# Designing an antibody Fv against archaeal Srp19

The target is signal recognition particle protein Srp19 from a Candidatus Bathyarchaeota archaeon: MRKKRRLVFWPAYFESNNTRGEGRRVPKAQAIRSVSIGELYRAAEELELNPELKPSSAYTKKPWDRTGSVIVNKAKSKTLTTTEIASRIRSNRSKR

The starting heavy chain (HC) and light chain (LC), each numbered sequentially: VH: QVQLQQSGADLVRPGASVKLSCTASGFTSDNTLIHWVKQRPEQGLEWIGRIYFGNGVPKYAPKFQDKATLTADTSSNTAYLQLSSLTSEDTAVYYCGRFNLIHSWGQGTTLTVSS VL: DIVMTQSQKLMSTSVGDRVSITCKASQILYDVLAWYQQKPGQSPKPLIYLASYRYTGVPDRFTGSGSGTDFTLTINNVQSDDLADYFCLQTVYEPVTFGAGTKLELK

Folding the sequences together gives this model.
């Protein structure tokens, strides 16, 4: 049997102040300013991705910033999951 | 918007077993987690464990590993908490909950273990 | 296991006062911390998530602050309806753990 793959998500993927070279993985129009690991984790919870928070980890493109990361089991493509998370974070912010 | 309806209060004797139920109304999925929490009078809340509806895979807090058994029946959208070898320490209110959404909590089930 | 410590078990207050309830986690939670309110005979009611965000329907006199390990729930202009038990909660790591609660009562 093949083991289920896991996906790792970093706040940098969603950060509007990042270029794609700095690790942003959504279009700037869909990105979020100053996104936190907590917002990423909560969005993953609300999408029922059952996230695991990996504390004190650093994204390779930003090794000086130990933001942590969120790990989920792959259910859909990483690109689609990234888009859904970004949309959820933006939705949650608009309810603030 | 899942609402959680729990089974009614129960009075049982020491040494017996009991099975408490939590029925979800509204949308559920294979990734839906139902959590169980114990609250004793004038004491804090203790997490018992959680179970996926879809595959019925539970996880338990170590304190409850040998006390509790979690099951789920997807055909009835019902999760169950079975407590075995009951003692007076098991007298409590038991809640089911869905923490990863708008914190849908059941109304609680009062269990009394008495001779 | 992550220990959630609420150092005050009982706080006496008067209507109109400002009270602050603290919670300390034994490990870093970043901002992933929730606050609950519970009245006798009722299920816990969520107040705050992500340390500082109010759930829908929660009055703005409830505010949350803090990050990392030290968190505070502040109730401004306390009302008689606010007399309850208040718990902090973390769901980041299993087992899920709760503070022991702080009871708010009239003096």
């Amino acid at each position: 049997m093949r083991k289920k793959r896991r996906l790792v998500f970093w706040p940098a993927y969603f950060e509007s102040n990042n270029t794609r070279g700095e690790g942003r993985r959504v279009p700037k129009a869909q990105a979020i300013r100053s996104v936190s690991i907590g917002e990423l984790y909560r969005a993953a919870e609300e999408l029922e991705l059952n996230p695991e928070l990996k504390p004190s980890s650093a994204y390779t493109k930003k090794p000086w910033d130990r933001t942590g990361s969120v790990i989920v089991n792959k259910a859909k493509s990483k690109t689609l999951t990234t888009t859904e998370i970004a949309s959820r974070i933006r939705s949650n912010r608009s309810k603030r | 918007q899942v609402q959680l309806q729990q089974s009614g209060a129960d009075l049982v004797r020491p040494g017996a077993s009991v099975k408490l139920s939590c029925t979800a109304s509204g949308f559920t999925s294979d990734n839906t987690l139902i959590h169980w929490v114990k609250q004793r009078p004038e004491q804090g809340l203790e997490w018992i464990g959680r179970i996926y509806f879809g595959n019925g895979v539970p996880k338990y807090a170590p304190k409850f590993q040998d006390k509790a058994t979690l099951t789920a029946d997807t055909s009835s959208n019902t999760a169950y908490l079975q407590l075995s070898s009951l003692t007076s320490e098991d007298t409590a209110v038991y809640y089911c909950g869905r923490f990863n959404l708008i914190h849908s909590w059941g109304q609680g089930t009062t269990l009394t273990v008495s001779s | 296991d992550i220990v959630m410590t609420q150092s005050q078990k009982l706080m006496s207050t008067s209507v109109g006062d400002r009270v602050s309830i603290t919670c300390k986690a034994s490990q870093i939670l970043y901002d992933v911390l929730a606050w609950y309110q519970q009245k006798p005979g009722q299920s816990p009611k969520p107040l705050i998530y992500l340390a500082s965000y109010r759930y829908t329907g929660v009055p703005d006199r409830f505010t949350g602050s803090g990050s990392g390990t030290d968190f505070t729930l502040t109730i401004n202009n306390v009302q008689s309806d606010d007399l309850a038990d208040y718990f902090c909660l973390q769901t980041v790591y299993e087992p899920v753990t709760f503070g022991a609660g702080t009871k708010l009562e009239l003096k």

All structures and effects here are computed predictions, not measurements.

1. With HC Arg98Lys and LC Tyr53Gln, the binder is expected to bind about as tightly as the starting design, our reference. In CDR-H3, Lys98 drops arginine's salt bridge to target Glu48. In CDR-L2, Gln53 trades contact with target Arg96 for a hydrogen bond to target Arg42. The binder repositions, and gains may offset losses.

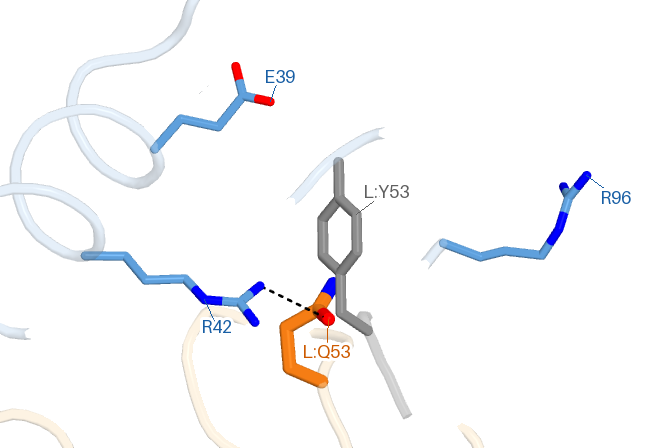
LC Tyr53Gln near target Glu39, Arg42 and Arg96, with the old side chain gray, the new one orange and the target blue. In every panel, a dashed line is a polar contact in that particular model; the discussion ignores those that don't recur across predictions.

2. Pairing HC Asn100His with LC Tyr53Asp is predicted to be detrimental to binding. Asn100, in CDR-H3, rests against target Glu45, which histidine only grazes. Asp53 leaves target Arg96 and forms a salt bridge with target Arg42, apparently too little compensation.

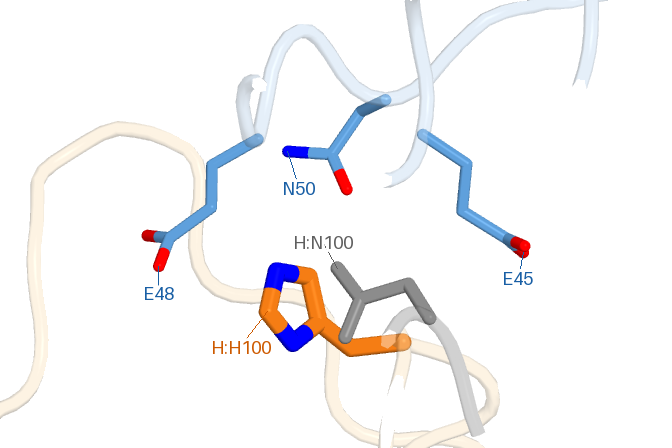
HC Asn100His with target Glu45, Glu48 and Asn50.

3. Combining HC Asn100Arg with LC Tyr53Asp renders the modelled binder no more or less sticky than the reference. The Fv settles differently, with Arg100 just brushing target Glu45 and Asp53 just brushing target Arg96. Only HC 100 differs from the previous variant, so arginine fares better than histidine here, perhaps because its charge suits the nearby glutamates.

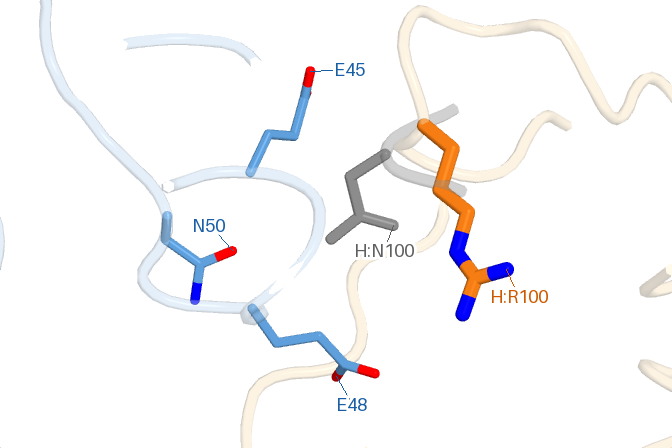
HC Asn100Arg with target Glu45, Glu48 and Asn50.

4. The variant with HC Asn100Asp and LC Val92Ala seems, in the prediction, to bind less strongly than the reference. Asp100 still touches target Glu45, but now sets one negative charge beside another. In CDR-L3, the smaller Ala92 keeps target Leu53 and loses target Tyr41. Either change could be responsible.

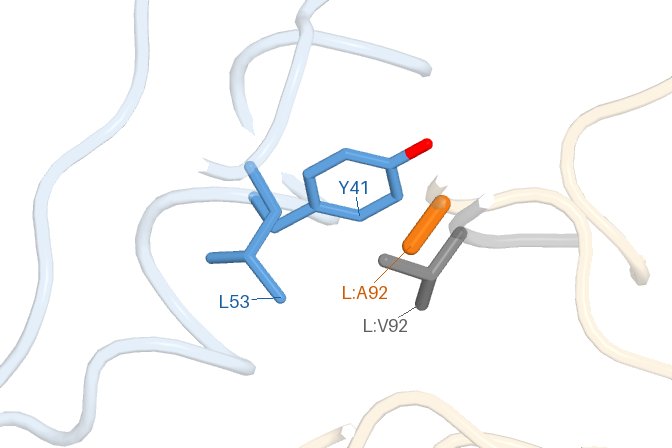
LC Val92Ala with target Tyr41 and Leu53.

5. In the presence of LC Val32Leu, predicted binding is enhanced. Valine at this CDR-L1 position lies against target Tyr41, while the longer leucine also reaches target Gly38. Glycine leaves room on the helix surface, which leucine plausibly fills. This variant becomes the reference.

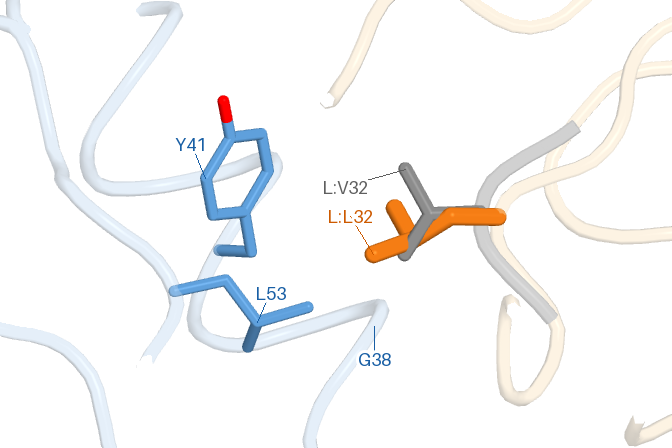
LC Val32Leu with target Gly38, Tyr41 and Leu53.

6. With HC Asn31Phe and LC Tyr30Val, the binder is expected to bind far less tightly. Tyr30, in CDR-L1, covers target Ile37, Leu53 and Pro55 and hydrogen-bonds to the backbone of target Ser56. Valine keeps none of this. In CDR-H1, Phe31 loses asparagine's light touch on target Glu48 and Asn50, and the binder moves. Losing the tyrosine looks costly, though its effect is not isolated.

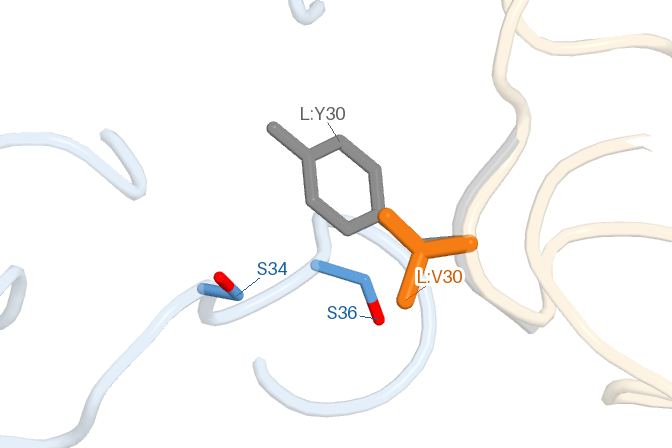
LC Tyr30Val with target Ser34 and Ser36, the old binder laid onto the new pose.

7. As far as binding goes, HC Asn31Tyr with HC Tyr52His is predicted to be highly detrimental. In the reference, Asn31 skims target Glu48 and Asn50, and Tyr52 of CDR-H2 leans on that same Asn50. The variant cannot be placed reliably, so its contacts are unknown. Both aromatic replacements at HC 31 accompany large losses, hinting at limited room.

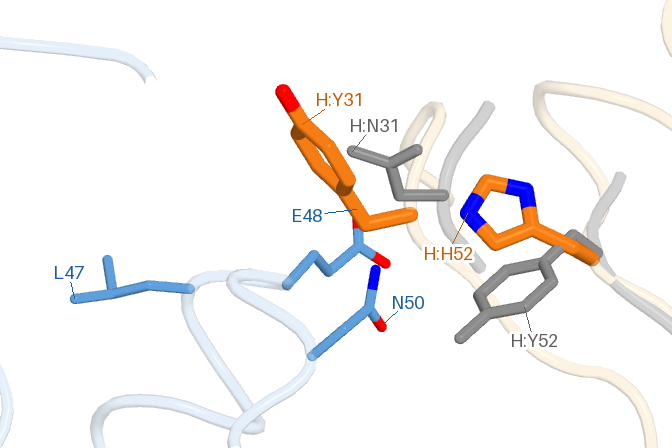
HC Asn31Tyr and Tyr52His with target Leu47, Glu48 and Asn50, the variant laid onto the earlier design's pose.

8. Together, HC Gly56Asp and LC Asp31Gly render the modelled binder stickier. HC 56, in CDR-H2, stays off the target, and Gly31 in CDR-L1 gives up a hydrogen bond to target Ser36. Elsewhere, hydrogen bonds form from HC Asn31 to target Asn50 and from LC Tyr49 to target Asn92, while those from HC Ser29 and LC Tyr30 disappear. The benefit may therefore be indirect. Both replacements join the reference.

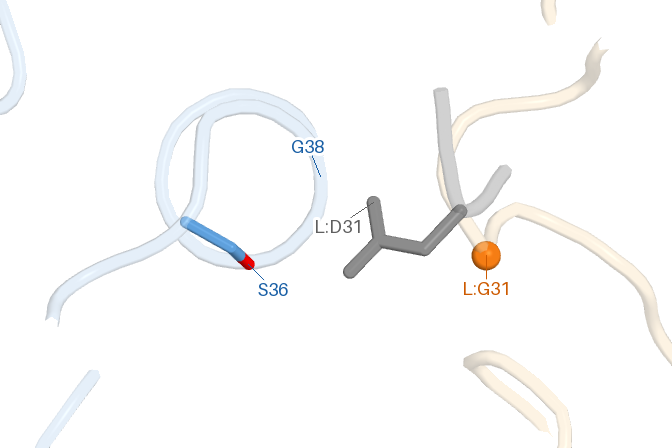
LC Asp31Gly with target Ser36 and Gly38.

9. The variant with HC Asn55Ile and HC Ile102Lys is computed to bind far less strongly than the reference. Asn55, in CDR-H2, only skims target Met1, and neither new side chain holds any lasting contact. Yet the new hydrogen bonds to target Asn50 and Asn92 vanish. Direct contacts do not explain this, though altered loop shapes might.

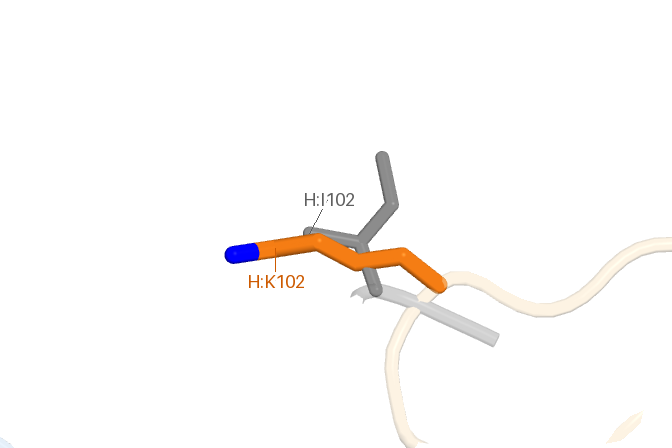
HC Ile102Lys, with no target residue close enough to draw.

10. In the presence of HC Leu33Ile, predicted binding is essentially unaffected. Leucine at this CDR-H1 position does not engage the target, and the equally sized isoleucine only brushes target Asn50. The reference keeps leucine.

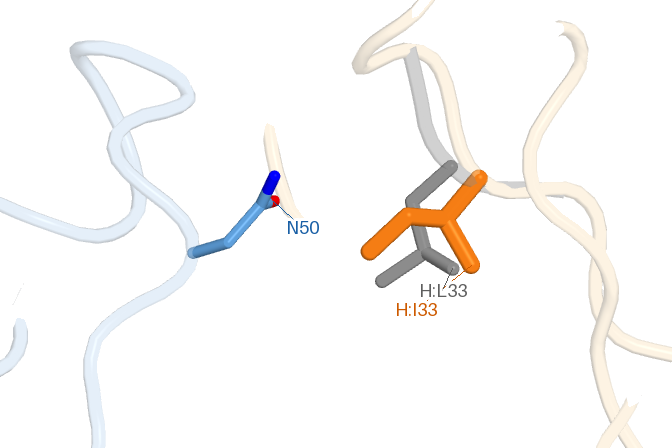
HC Leu33Ile with target Asn50.

11. With HC Thr32Phe and HC Asn100Asp, the binder is expected to bind less tightly. Phe32, in CDR-H1, grazes target Glu48 just as threonine does. Asp100 loosens its contact with target Glu45 and loses a backbone-to-backbone hydrogen bond with target Glu46. Aspartate here again accompanies a decline, consistent with repulsion from this acidic helix.

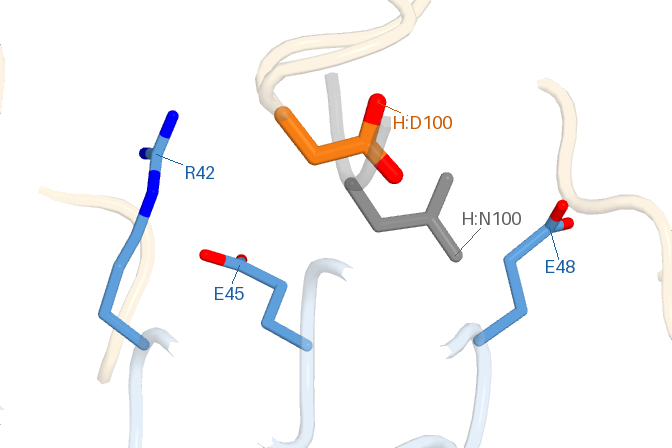
HC Asn100Asp with target Arg42, Glu45 and Glu48.

12. The combination of HC Leu101His and LC Glu94Tyr is predicted to be beneficial. In CDR-H3, Leu101 only skims target Arg42 and Glu46, whereas His101 settles against that glutamate, probably a better partner for a polar ring. HC Tyr52 also gains a hydrogen bond to target Asn50. LC 94, in CDR-L3, stays off the target but loses a negative charge, so the credit cannot be divided. Both replacements enter the reference.

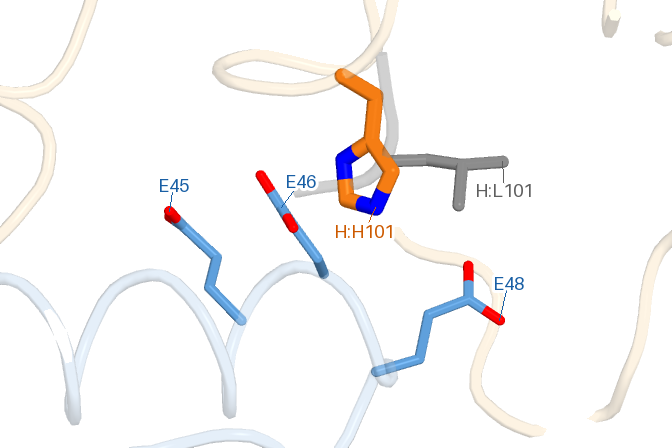
HC Leu101His with target Glu45, Glu46 and Glu48.

13. Introducing HC Tyr52Asp and HC Asn55Leu renders the modelled binder much less sticky. Asp52 hydrogen-bonds to target Asn50 and Asn73 but lacks the ring that lay against Asn50, and Leu55 newly touches target Asn73. As the Fv reorients, LC Leu32 leaves target Gly38 and LC Tyr49 leaves target Asn92. The new heavy-chain contacts seem to come at the light chain's expense.

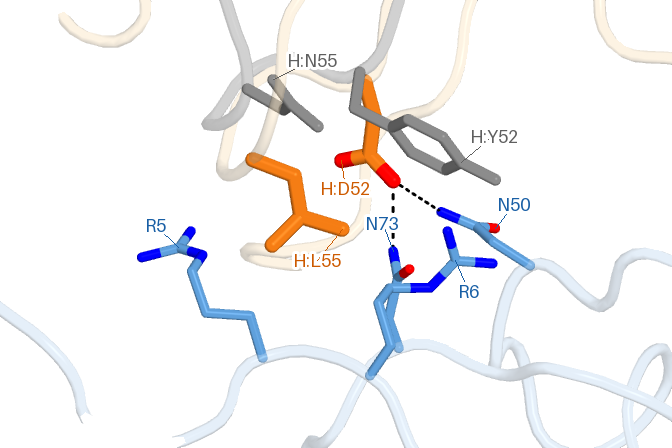
HC Tyr52Asp and Asn55Leu with target Arg5, Arg6, Asn50 and Asn73, the old binder laid onto the new pose.

14. The variant with HC Arg98Glu and LC Thr91Met seems, in the prediction, to bind less strongly than the reference. Glu98 turns the salt bridge with target Glu48 into a meeting of like charges, and HC His101 moves from target Glu46 to Glu48. Met91, in CDR-L3, is as marginal a contact as threonine. Since the Lys98 variant held level without the bridge, repulsion may matter more than its loss.

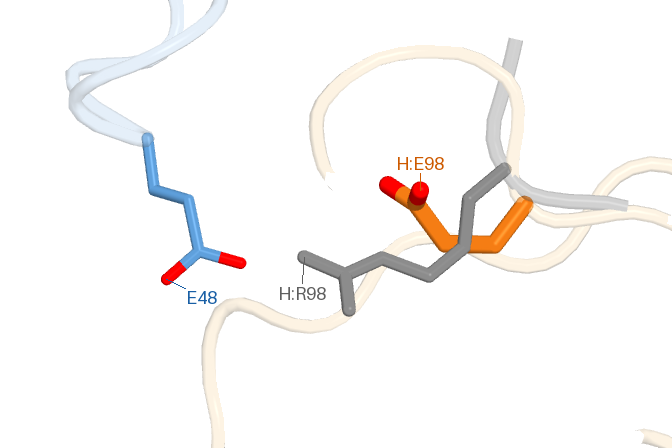
HC Arg98Glu with target Glu48.

15. In the presence of LC Leu32Ile, predicted binding is greatly diminished. Isoleucine keeps target Tyr41 but exchanges target Gly38 for Leu53. The binder shifts, breaking the hydrogen bonds from HC Tyr52 to target Asn50 and from LC Tyr49 to target Asn92, though HC Arg50 gains a salt bridge to target Glu52. Like valine, isoleucine branches near the backbone and misses Gly38, suggesting that shape matters more than size.

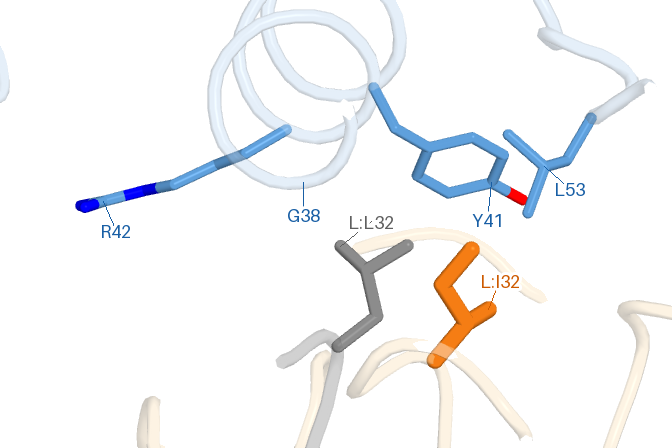
LC Leu32Ile with target Gly38, Tyr41, Arg42 and Leu53.

16. With LC Tyr49Glu and LC Tyr53Phe, the binder is expected to bind far less tightly. At framework position 49, glutamate gains a salt bridge to target Arg42, but loses the hydrogen bond to target Asn92 and sits near the like-charged target Glu46. Phe53 retains target Arg96 but leaves Asn92 and, lacking a hydroxyl, cannot hydrogen-bond to target Glu39. These losses appear to outweigh the bridge.

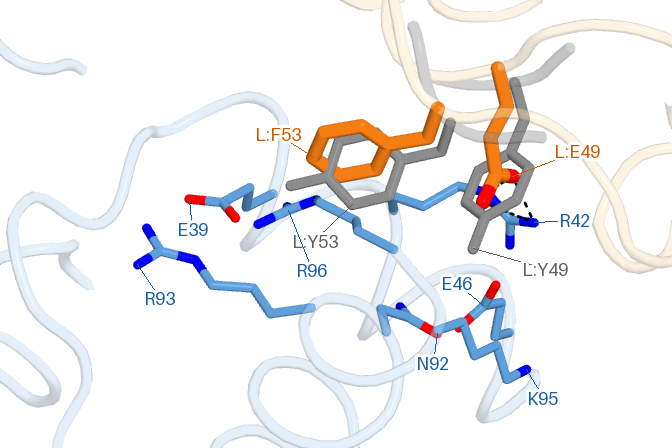
LC Tyr49Glu and Tyr53Phe with target Glu39, Arg42, Glu46, Asn92, Arg93, Lys95 and Arg96.

The best design is variant 12, which carries HC Gly56Asp and Leu101His with LC Asp31Gly, Val32Leu and Glu94Tyr. It is predicted to bind far better than the start, with a confidently modelled interface.

Its sequence: VH: QVQLQQSGADLVRPGASVKLSCTASGFTSDNTLIHWVKQRPEQGLEWIGRIYFGNDVPKYAPKFQDKATLTADTSSNTAYLQLSSLTSEDTAVYYCGRFNHIHSWGQGTTLTVSS VL: DIVMTQSQKLMSTSVGDRVSITCKASQILYGLLAWYQQKPGQSPKPLIYLASYRYTGVPDRFTGSGSGTDFTLTINNVQSDDLADYFCLQTVYYPVTFGAGTKLELK

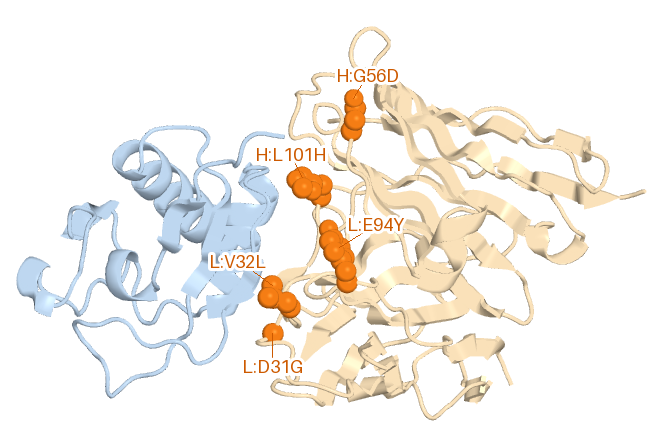
The final complex, with the target pale blue, the binder pale orange and side chains that differ from the start as orange spheres.

For this target, the predictions favor nonpolar and aromatic light-chain side chains around target Ile37, Gly38, Tyr41, Leu53 and Pro55. Leucine at LC 32 is the best-supported choice, flanked by LC Tyr30, Leu50 and Val92. LC Tyr49, Tyr53 and Tyr55 supply hydrogen bonds to target Asn92, Glu39 and Arg42, respectively, although earlier variants tolerate some change at LC 53.

Facing target Glu45, Glu46 and Glu48, the predictions favor positive or neutral polar side chains: HC Arg98, Asn100 and His101. HC Tyr52 adds a ring and a hydrogen bond at target Asn50.

They disfavor valine or isoleucine at LC 32. From paired replacements, and so less certainly, they also argue against acids at HC 98, HC 100 or LC 49, aromatics at HC 31, hydrophobic residues at HC 55, and shrinking LC Tyr30 or HC Tyr52.